The binder covers a patch of loops and helices, rich in acidic side chains, on a carrier domain-containing protein from Nocardia. Every complex described here is modeled, and every binding outcome is predicted rather than measured.

Target sequence: MTQSTEIDADIRDAMVDIVAGVLELDAAEISWNGDFREDYDADSLQGIQILAALERRFGIIISPERLPEMVTLASTYALVLEALAEAGGGNGAR

Starting design, an antibody Fv: VH: EVQLVESGGGLVQPGGSLRLSCAASEFTISEKTMSWVRQAPGKGLEWVSVIKDGGEIYYADSVKGRFTISRDSSKNTLYLQMNSLRAEDTAVYYCARALGGVILGYWGQGTLVTVSS VL: DIQMTQPPSPLFASVGDRVTITCRASQSIRKSLAWYQQKPGKAPKLLIYKASKLESGVPSRFSGSGSETEFTLTISSLQPDDFATYYCQQYKKVSQTFGQGTKVEIK

Structure prediction before any mutation:
Amino acid sequence: MTQSTEIDADIRDAMVDIVAGVLELDAAEISWNGDFREDYDADSLQGIQILAALERRFGIIISPERLPEMVTLASTYALVLEALAEAGGGNGAR
Amino acid sequence: EVQLVESGGGLVQPGGSLRLSCAASEFTISEKTMSWVRQAPGKGLEWVSVIKDGGEIYYADSVKGRFTISRDSSKNTLYLQMNSLRAEDTAVYYCARALGGVILGYWGQGTLVTVSS
Amino acid sequence: DIQMTQPPSPLFASVGDRVTITCRASQSIRKSLAWYQQKPGKAPKLLIYKASKLESGVPSRFSGSGSETEFTLTISSLQPDDFATYYCQQYKKVSQTFGQGTKVEIK
């Protein structure tokens, strides 16, 4: 049986570091389901900064049109997984 | 309304083990950051462990390697497995749920653990 | 770890008094500080978070201030229900340390 719903700890930890750094928060202050705008007062520039940092860290491309989907760490993780699948493993045999 | 009910406390000898339970109602325990905080008789509050809503687990240095926090989504219950117990572990143990980050907005009534020969 | 220091001795006060309780951090925690109230035999109750934000349902006579390393909890006019022990807690680090507590007792 596959465990397709488990959160990848390495990806999670890297994302927490990036998002906390951009939002100027400590890791303890940020939650997986916390709303970047409503809970942490993120602005649109910080959203762009998070996207760019994720692209650099994971070697992926995320269309800026997907920024409105980057609401929480959880929703952003889904985008990172989609982009990772498209970049390396999800397009076929490697 | 949110309720947290701790159980499993009692008298145990040094070197012994005990498992504490915290049954949650009115919310899904796996979706929230959950903590254990203890208070020795006549003393202040001491953070023990946290399992964050993203699954990250942390322990106070005083319990690391001896205590294990976990949760069971099917029973909506938080656990604290306490091994190699010492006299200084004697305390009331509170289960708490965070409101955001690790701010402890909901608390159970506590369960007493006494470690004594 | 970040050490949190509160005066441990009783703070004696009368109903109607303005009461100020201090909390000092061993290093900057910016505003990542919470205040809890605890009465004998009961669990702690959250009063204030982010140094100055009042939790829902907490009377407005409670206020918090401070940042970095020095913080205060103020009760503008002490009521009979306010005789309790007050704890500060830092949550800047995952190791969420508490102060020793300050007990407010009737004068």

Binder residues are marked HC (heavy chain) or LC (light chain); unmarked residues are the target's. Numbering is sequential along each chain.

What do HC K52R and HC E56Q do in CDR-H2, where the lysine grazes A27, A28 and I30 and the glutamate forms a salt bridge with R12?

Predicted binding is essentially unchanged, so the starting design stays. The arginine hydrogen-bonds to the backbone of A27 and I30, while the glutamine rests against R12 without the salt bridge. Gain and loss may cancel.

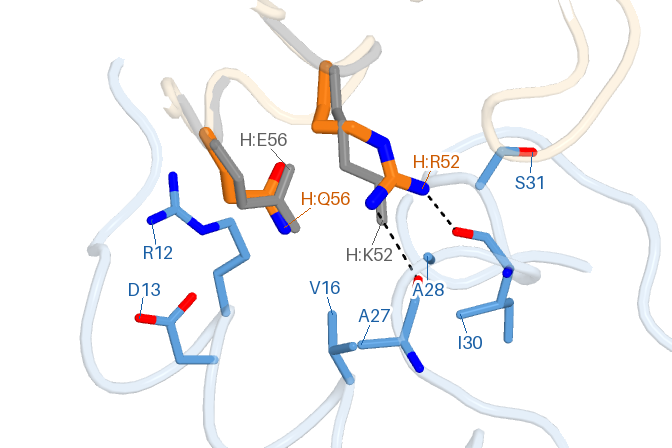
HC K52R and HC E56Q near R12, A27 and I30, with old side chains gray, new ones orange and target residues blue. In every panel, a dashed line is a polar contact in that particular model; the text goes by what most predictions agree on, which may be fewer bonds.

HC D53 lies against S31 and W32 and hydrogen-bonds to the W32 backbone, while LC R30 in CDR-L1 brushes E24. What follows from HC D53G with LC R30K?

The variant ranks lower, with no reliable placement on the target. Glycine cannot supply the aspartate's side-chain bond, a plausible cause.

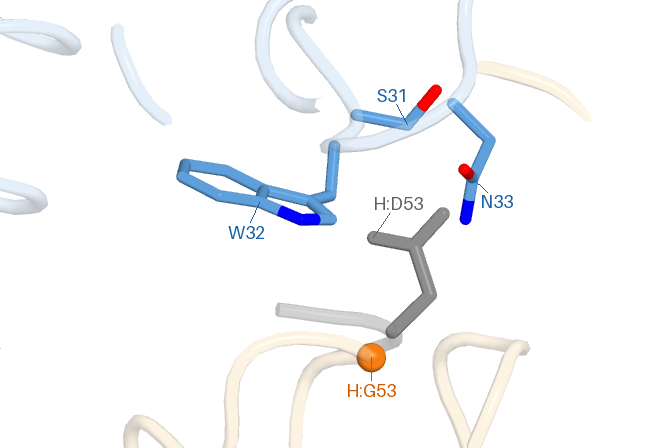
HC D53G beside S31, W32 and N33.

What if that aspartate changes through HC D53Q, while LC Y91W enlarges a CDR-L3 ring resting on E29?

Predicted affinity decreases, and the pose is uncertain. Either larger side chain might crowd its site.

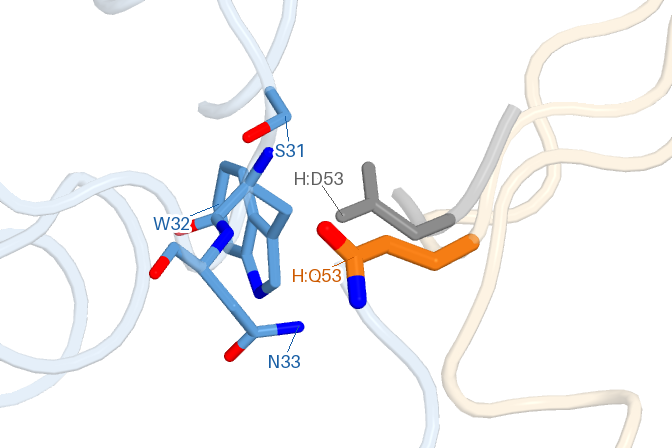
HC D53Q with S31, W32 and N33.

How do HC D53N and HC E56W fare, replacing the acids that contact W32 and R12?

They are predicted to impair binding. No dependable complex emerges, but losing both negative charges, including the partner of R12, may weaken the hold of CDR-H2.

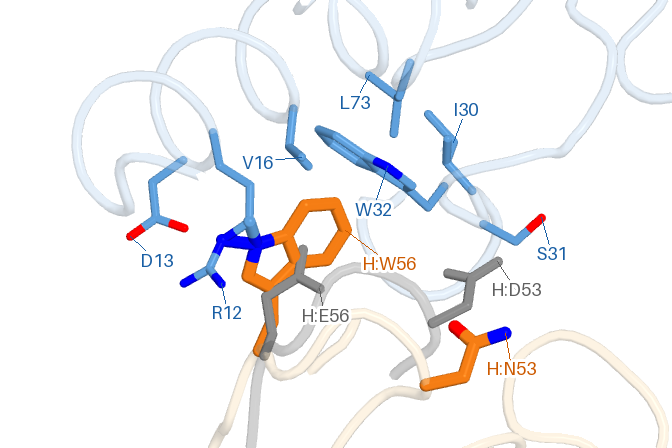
HC E56W and HC D53N near R12, S31 and W32.

What about LC R30K, beside E24, together with LC K92P, at the CDR-L3 salt bridge to D26?

This variant is expected to be a weaker binder, and its position is unresolved. Proline cannot pair with D26 and restricts the backbone, either of which could matter.

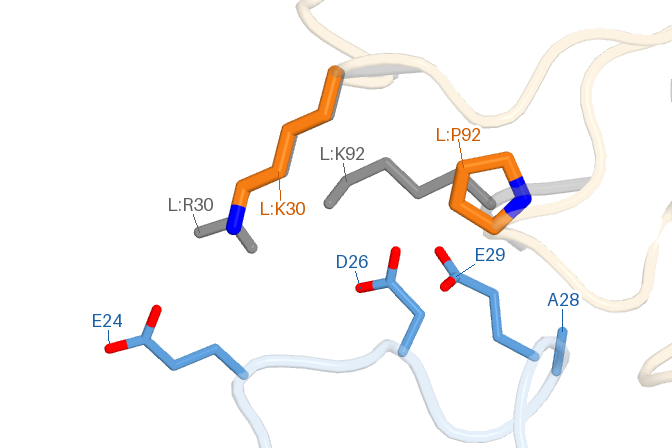
LC K92P and LC R30K near E24, D26 and E29.

HC G101 in CDR-H3 skims A28, E29 and S31. What happens when HC G101Y accompanies HC D53N at the W32 contact?

Predicted binding is reduced, without a trustworthy pose. Tyrosine may not fit, though every variant so far lacking HC D53 has also ranked lower.

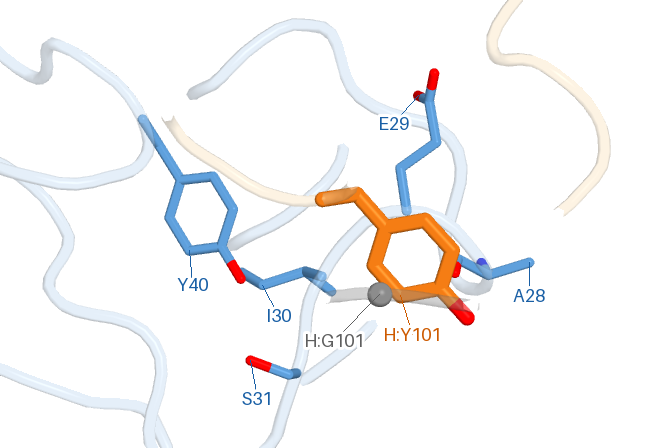
HC G101Y among A28, E29, S31 and Y40.

How does the design respond to HC E56M, at the R12 salt bridge, plus LC V94Y, at a light CDR-L3 contact with A28?

It ranks lower, leaving the start as the best design so far. The geometry is unclear, so the lost charge pair and the tyrosine's bulk are only possible explanations.

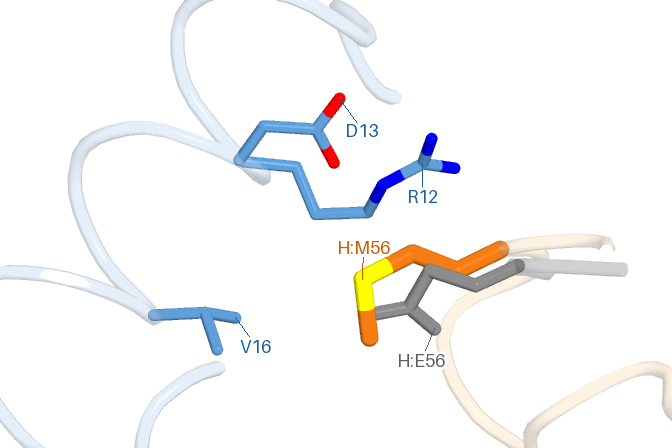
HC E56M beside R12, D13 and V16.

What comes of pairing HC K52R with HC G54D, where the lysine only grazes A27, A28 and I30, and the glycine I7, R12 and W32?

Predicted affinity increases greatly, and both edits are carried forward. The binder shifts: arginine presses against A28 and hydrogen-bonds to the backbone of A28 and I30, while aspartate settles against W32. LC K53 gains a salt bridge to D41 as LC K50 loses one to E29. Since HC K52R brought no net gain alongside HC E56Q, the benefit may depend on HC G54D or on keeping the glutamate.

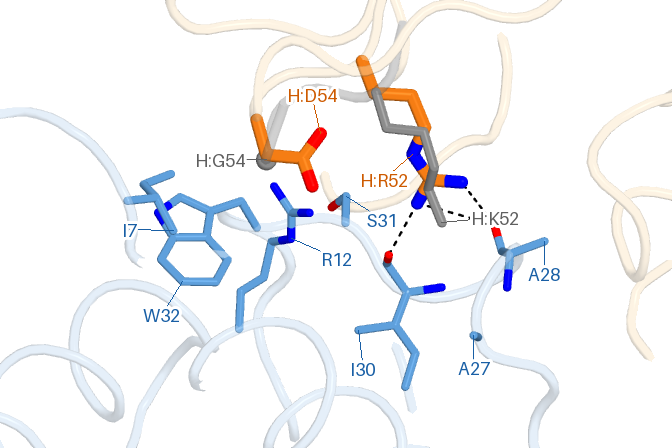
HC K52R and HC G54D near R12, A28, I30 and W32.

What if those positions, now contacting A28, I30 and W32, change again through HC R52S and HC D54K?

The variant ranks far lower than the best design so far and finds no convincing pose. Serine is probably too short to reach the target backbone, and lysine may repel nearby R12.

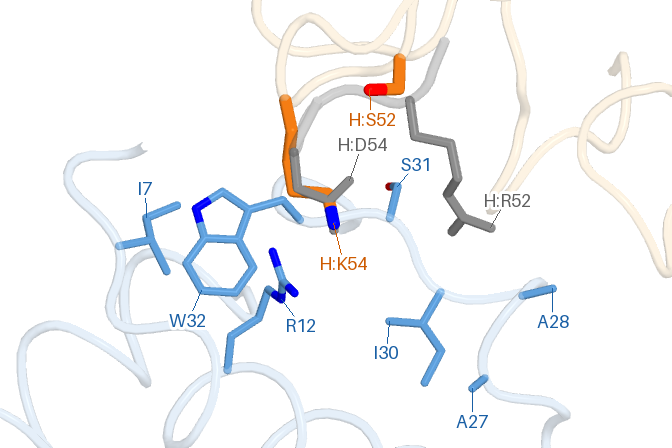
HC D54K and HC R52S near R12, A28, I30 and W32.

The backbone of HC G101 now hydrogen-bonds to S31, and LC S32 in CDR-L1 bonds to E29. What do HC G101E and LC S32T do?

Predicted binding is sharply reduced, with no clear arrangement. Glutamate may be repelled near E29 and D39, or threonine's extra methyl may disturb the bond to E29.

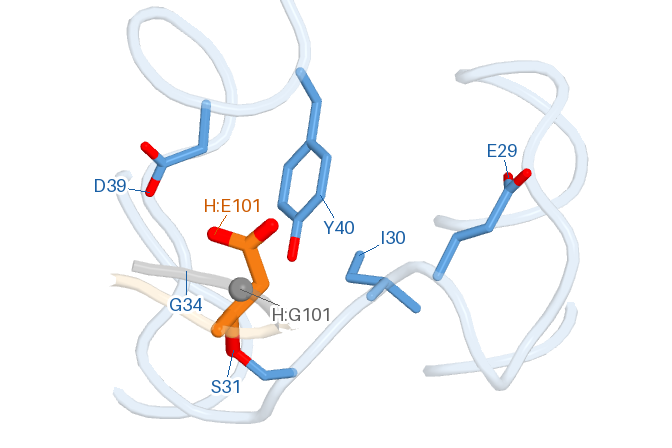
HC G101E among E29, S31 and D39.

How about HC R52K with LC R30S, replacing arginines that bond to the target backbone, the first at A28 and I30, the second at E24?

A much weaker binder is expected, and its contacts cannot be assigned. Lysine keeps the charge but lacks arginine's branched set of hydrogen-bond donors, which may matter, although the LC edit could also contribute.

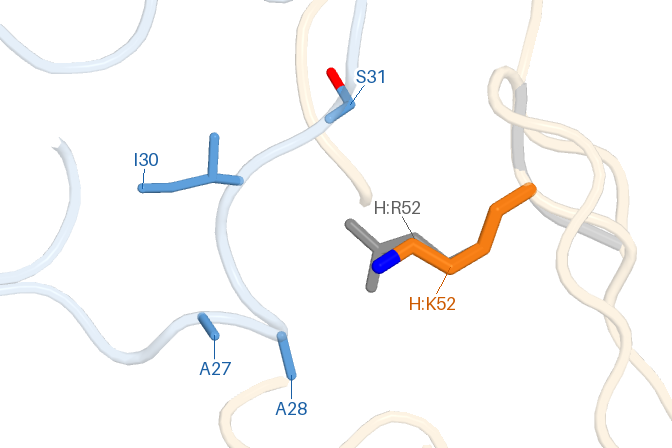
HC R52K beside A27, A28 and I30.

What results from HC R52N and HC G101S, at the hydrogen bonds to A28, I30 and S31?

Predicted affinity decreases steeply, leaving the pose in doubt. Asparagine probably lacks arginine's reach, and serine may crowd the spot where glycine approaches the target.

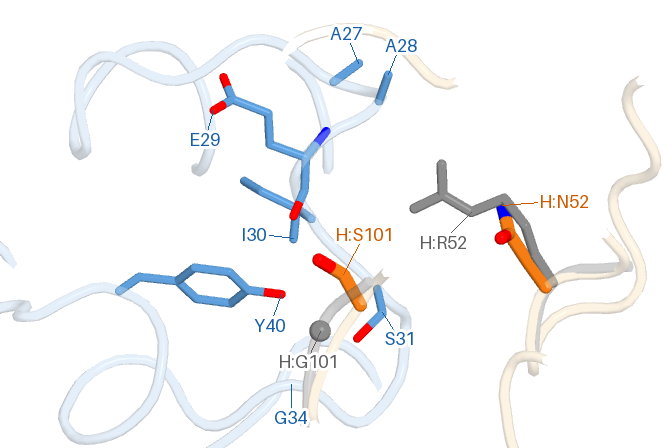
HC G101S and HC R52N near A28, I30 and S31.

HC D53 now hydrogen-bonds to both W32 and N33, and LC K92 still pairs with D26. Where do HC D53H and LC K92N lead?

They are predicted to impair binding severely. No reliable complex shows why, but disrupting polar contacts on both chains at once is a likely reason.

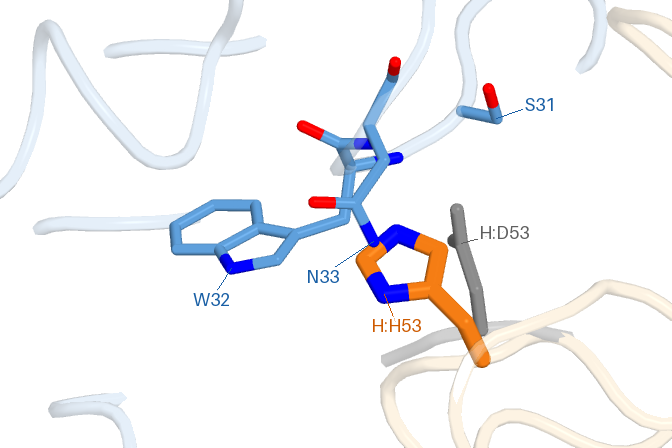
HC D53H beside S31, W32 and N33.

HC T33 in CDR-H1 brushes S31, and HC G100 in CDR-H3 skims S31, G34 and D39. What is the effect of HC T33D with HC G100K?

Predicted binding is improved, and this becomes the best design so far. The aspartate still makes little contact, but the lysine lies along D39 and hydrogen-bonds to its backbone. HC V102 also gains a backbone-to-backbone bond with A28, and LC S32 a bond to D26. Lysine plausibly suits this acidic area, though neither edit is tested alone.

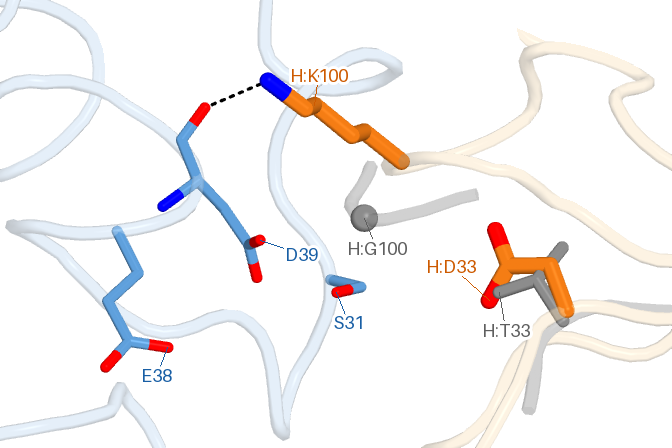
HC G100K and HC T33D near S31, E38 and D39.

What does HC E56Q, at the R12 salt bridge, do in this setting, joined by LC S95T at a CDR-L3 position with no lasting target contact?

The variant ranks higher, and both edits are kept. Glutamine rests against R12 and hydrogen-bonds to it, while threonine gains no steady contact. With HC D54 nearby, another negative charge may be unnecessary, but the contacts do not clearly explain the gain.

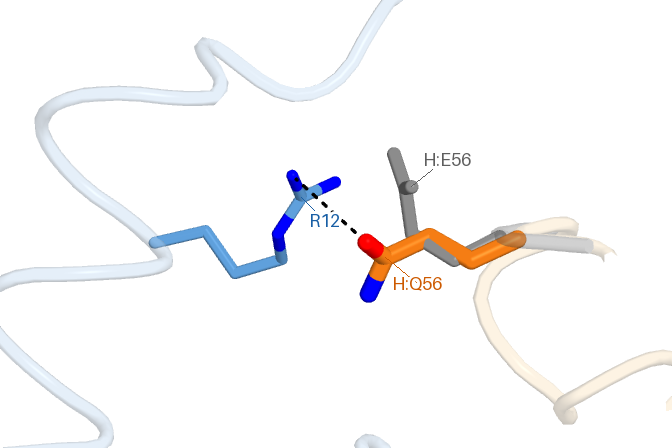
HC E56Q beside R12.

What happens with HC D33S, at the faint S31 contact, and HC R52S, at the bonds to the A28 and I30 backbone?

Predicted affinity decreases greatly. HC S33 still brushes S31, but HC S52 has no stable contact, and the hydrogen bonds from HC K100 to D39, HC V102 to A28 and LC S32 to D26 disappear. This suggests that the arginine steadies the wider interface.

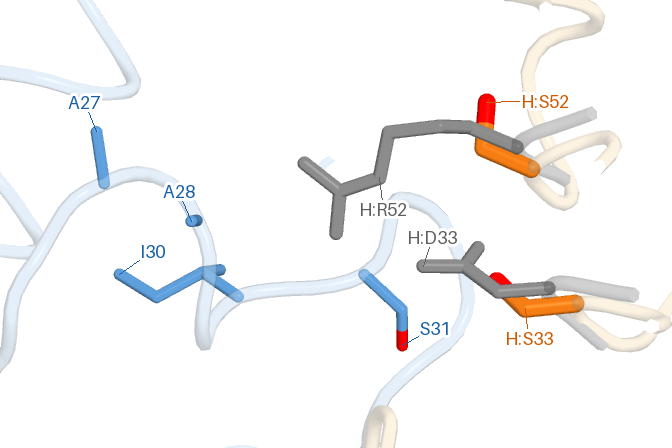
HC R52S and HC D33S near A28, I30 and S31.

HC E31 in CDR-H1 grazes N33, and LC Y91 rests on E29. How do HC E31G and LC Y91Q fare?

The variant ranks lower. Glycine still grazes N33, but glutamine only skims A28 and E29, and HC V102 loses its backbone bond to A28. The broad tyrosine ring probably gives support that a flexible amide cannot.

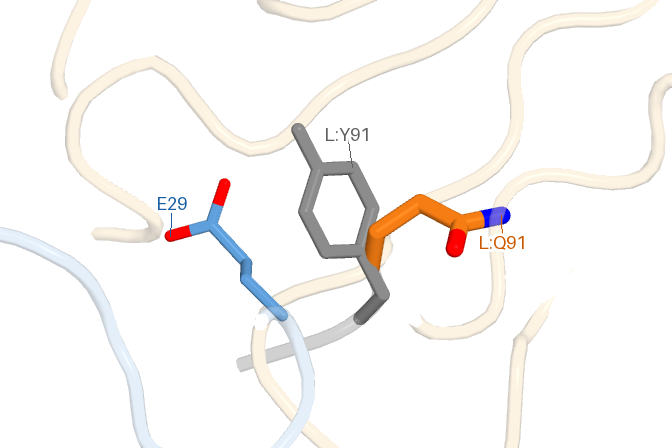
LC Y91Q beside E29.

Which design comes out best overall?

It carries HC T33D, HC K52R, HC G54D, HC E56Q, HC G100K and LC S95T. It ranks far higher than the start, and its interface is modeled with confidence.

Final sequence: VH: EVQLVESGGGLVQPGGSLRLSCAASEFTISEKDMSWVRQAPGKGLEWVSVIRDDGQIYYADSVKGRFTISRDSSKNTLYLQMNSLRAEDTAVYYCARALKGVILGYWGQGTLVTVSS VL: DIQMTQPPSPLFASVGDRVTITCRASQSIRKSLAWYQQKPGKAPKLLIYKASKLESGVPSRFSGSGSETEFTLTISSLQPDDFATYYCQQYKKVTQTFGQGTKVEIK

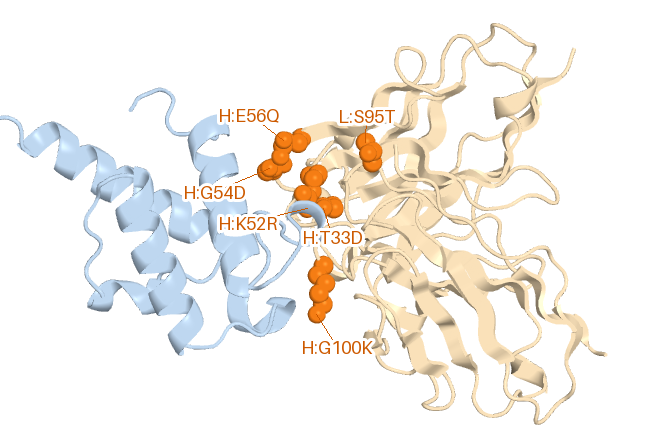
The whole final complex, with the target pale blue, the binder pale orange and side chains that differ from the start as orange spheres.

What does this target want from a binder?

The predictions favor a CDR-H2 that hydrogen-bonds to the target's backbone: arginine at HC 52 for A28 and I30, and aspartate at HC 53 for W32 and N33. Beside them, aspartate at HC 54 lies against W32 and forms a salt bridge with R12, while glutamine at HC 56 hydrogen-bonds to R12. In CDR-H3, they favor lysine at HC 100 against D39, glycine at HC 101, and a backbone bond from HC V102 to A28.

On the LC, the favored design meets acids with positive charges: LC R30 and LC K92 pair with D26, LC K50 with E29, and LC K53 with D41. Tyrosine at LC 91 adds a ring against E29.

The predictions argue against shortening HC R52, replacing HC D53 or LC Y91, adding a side chain at HC 101, or removing the charge of LC K92. Because every variant pairs two edits, each single-position preference remains an inference.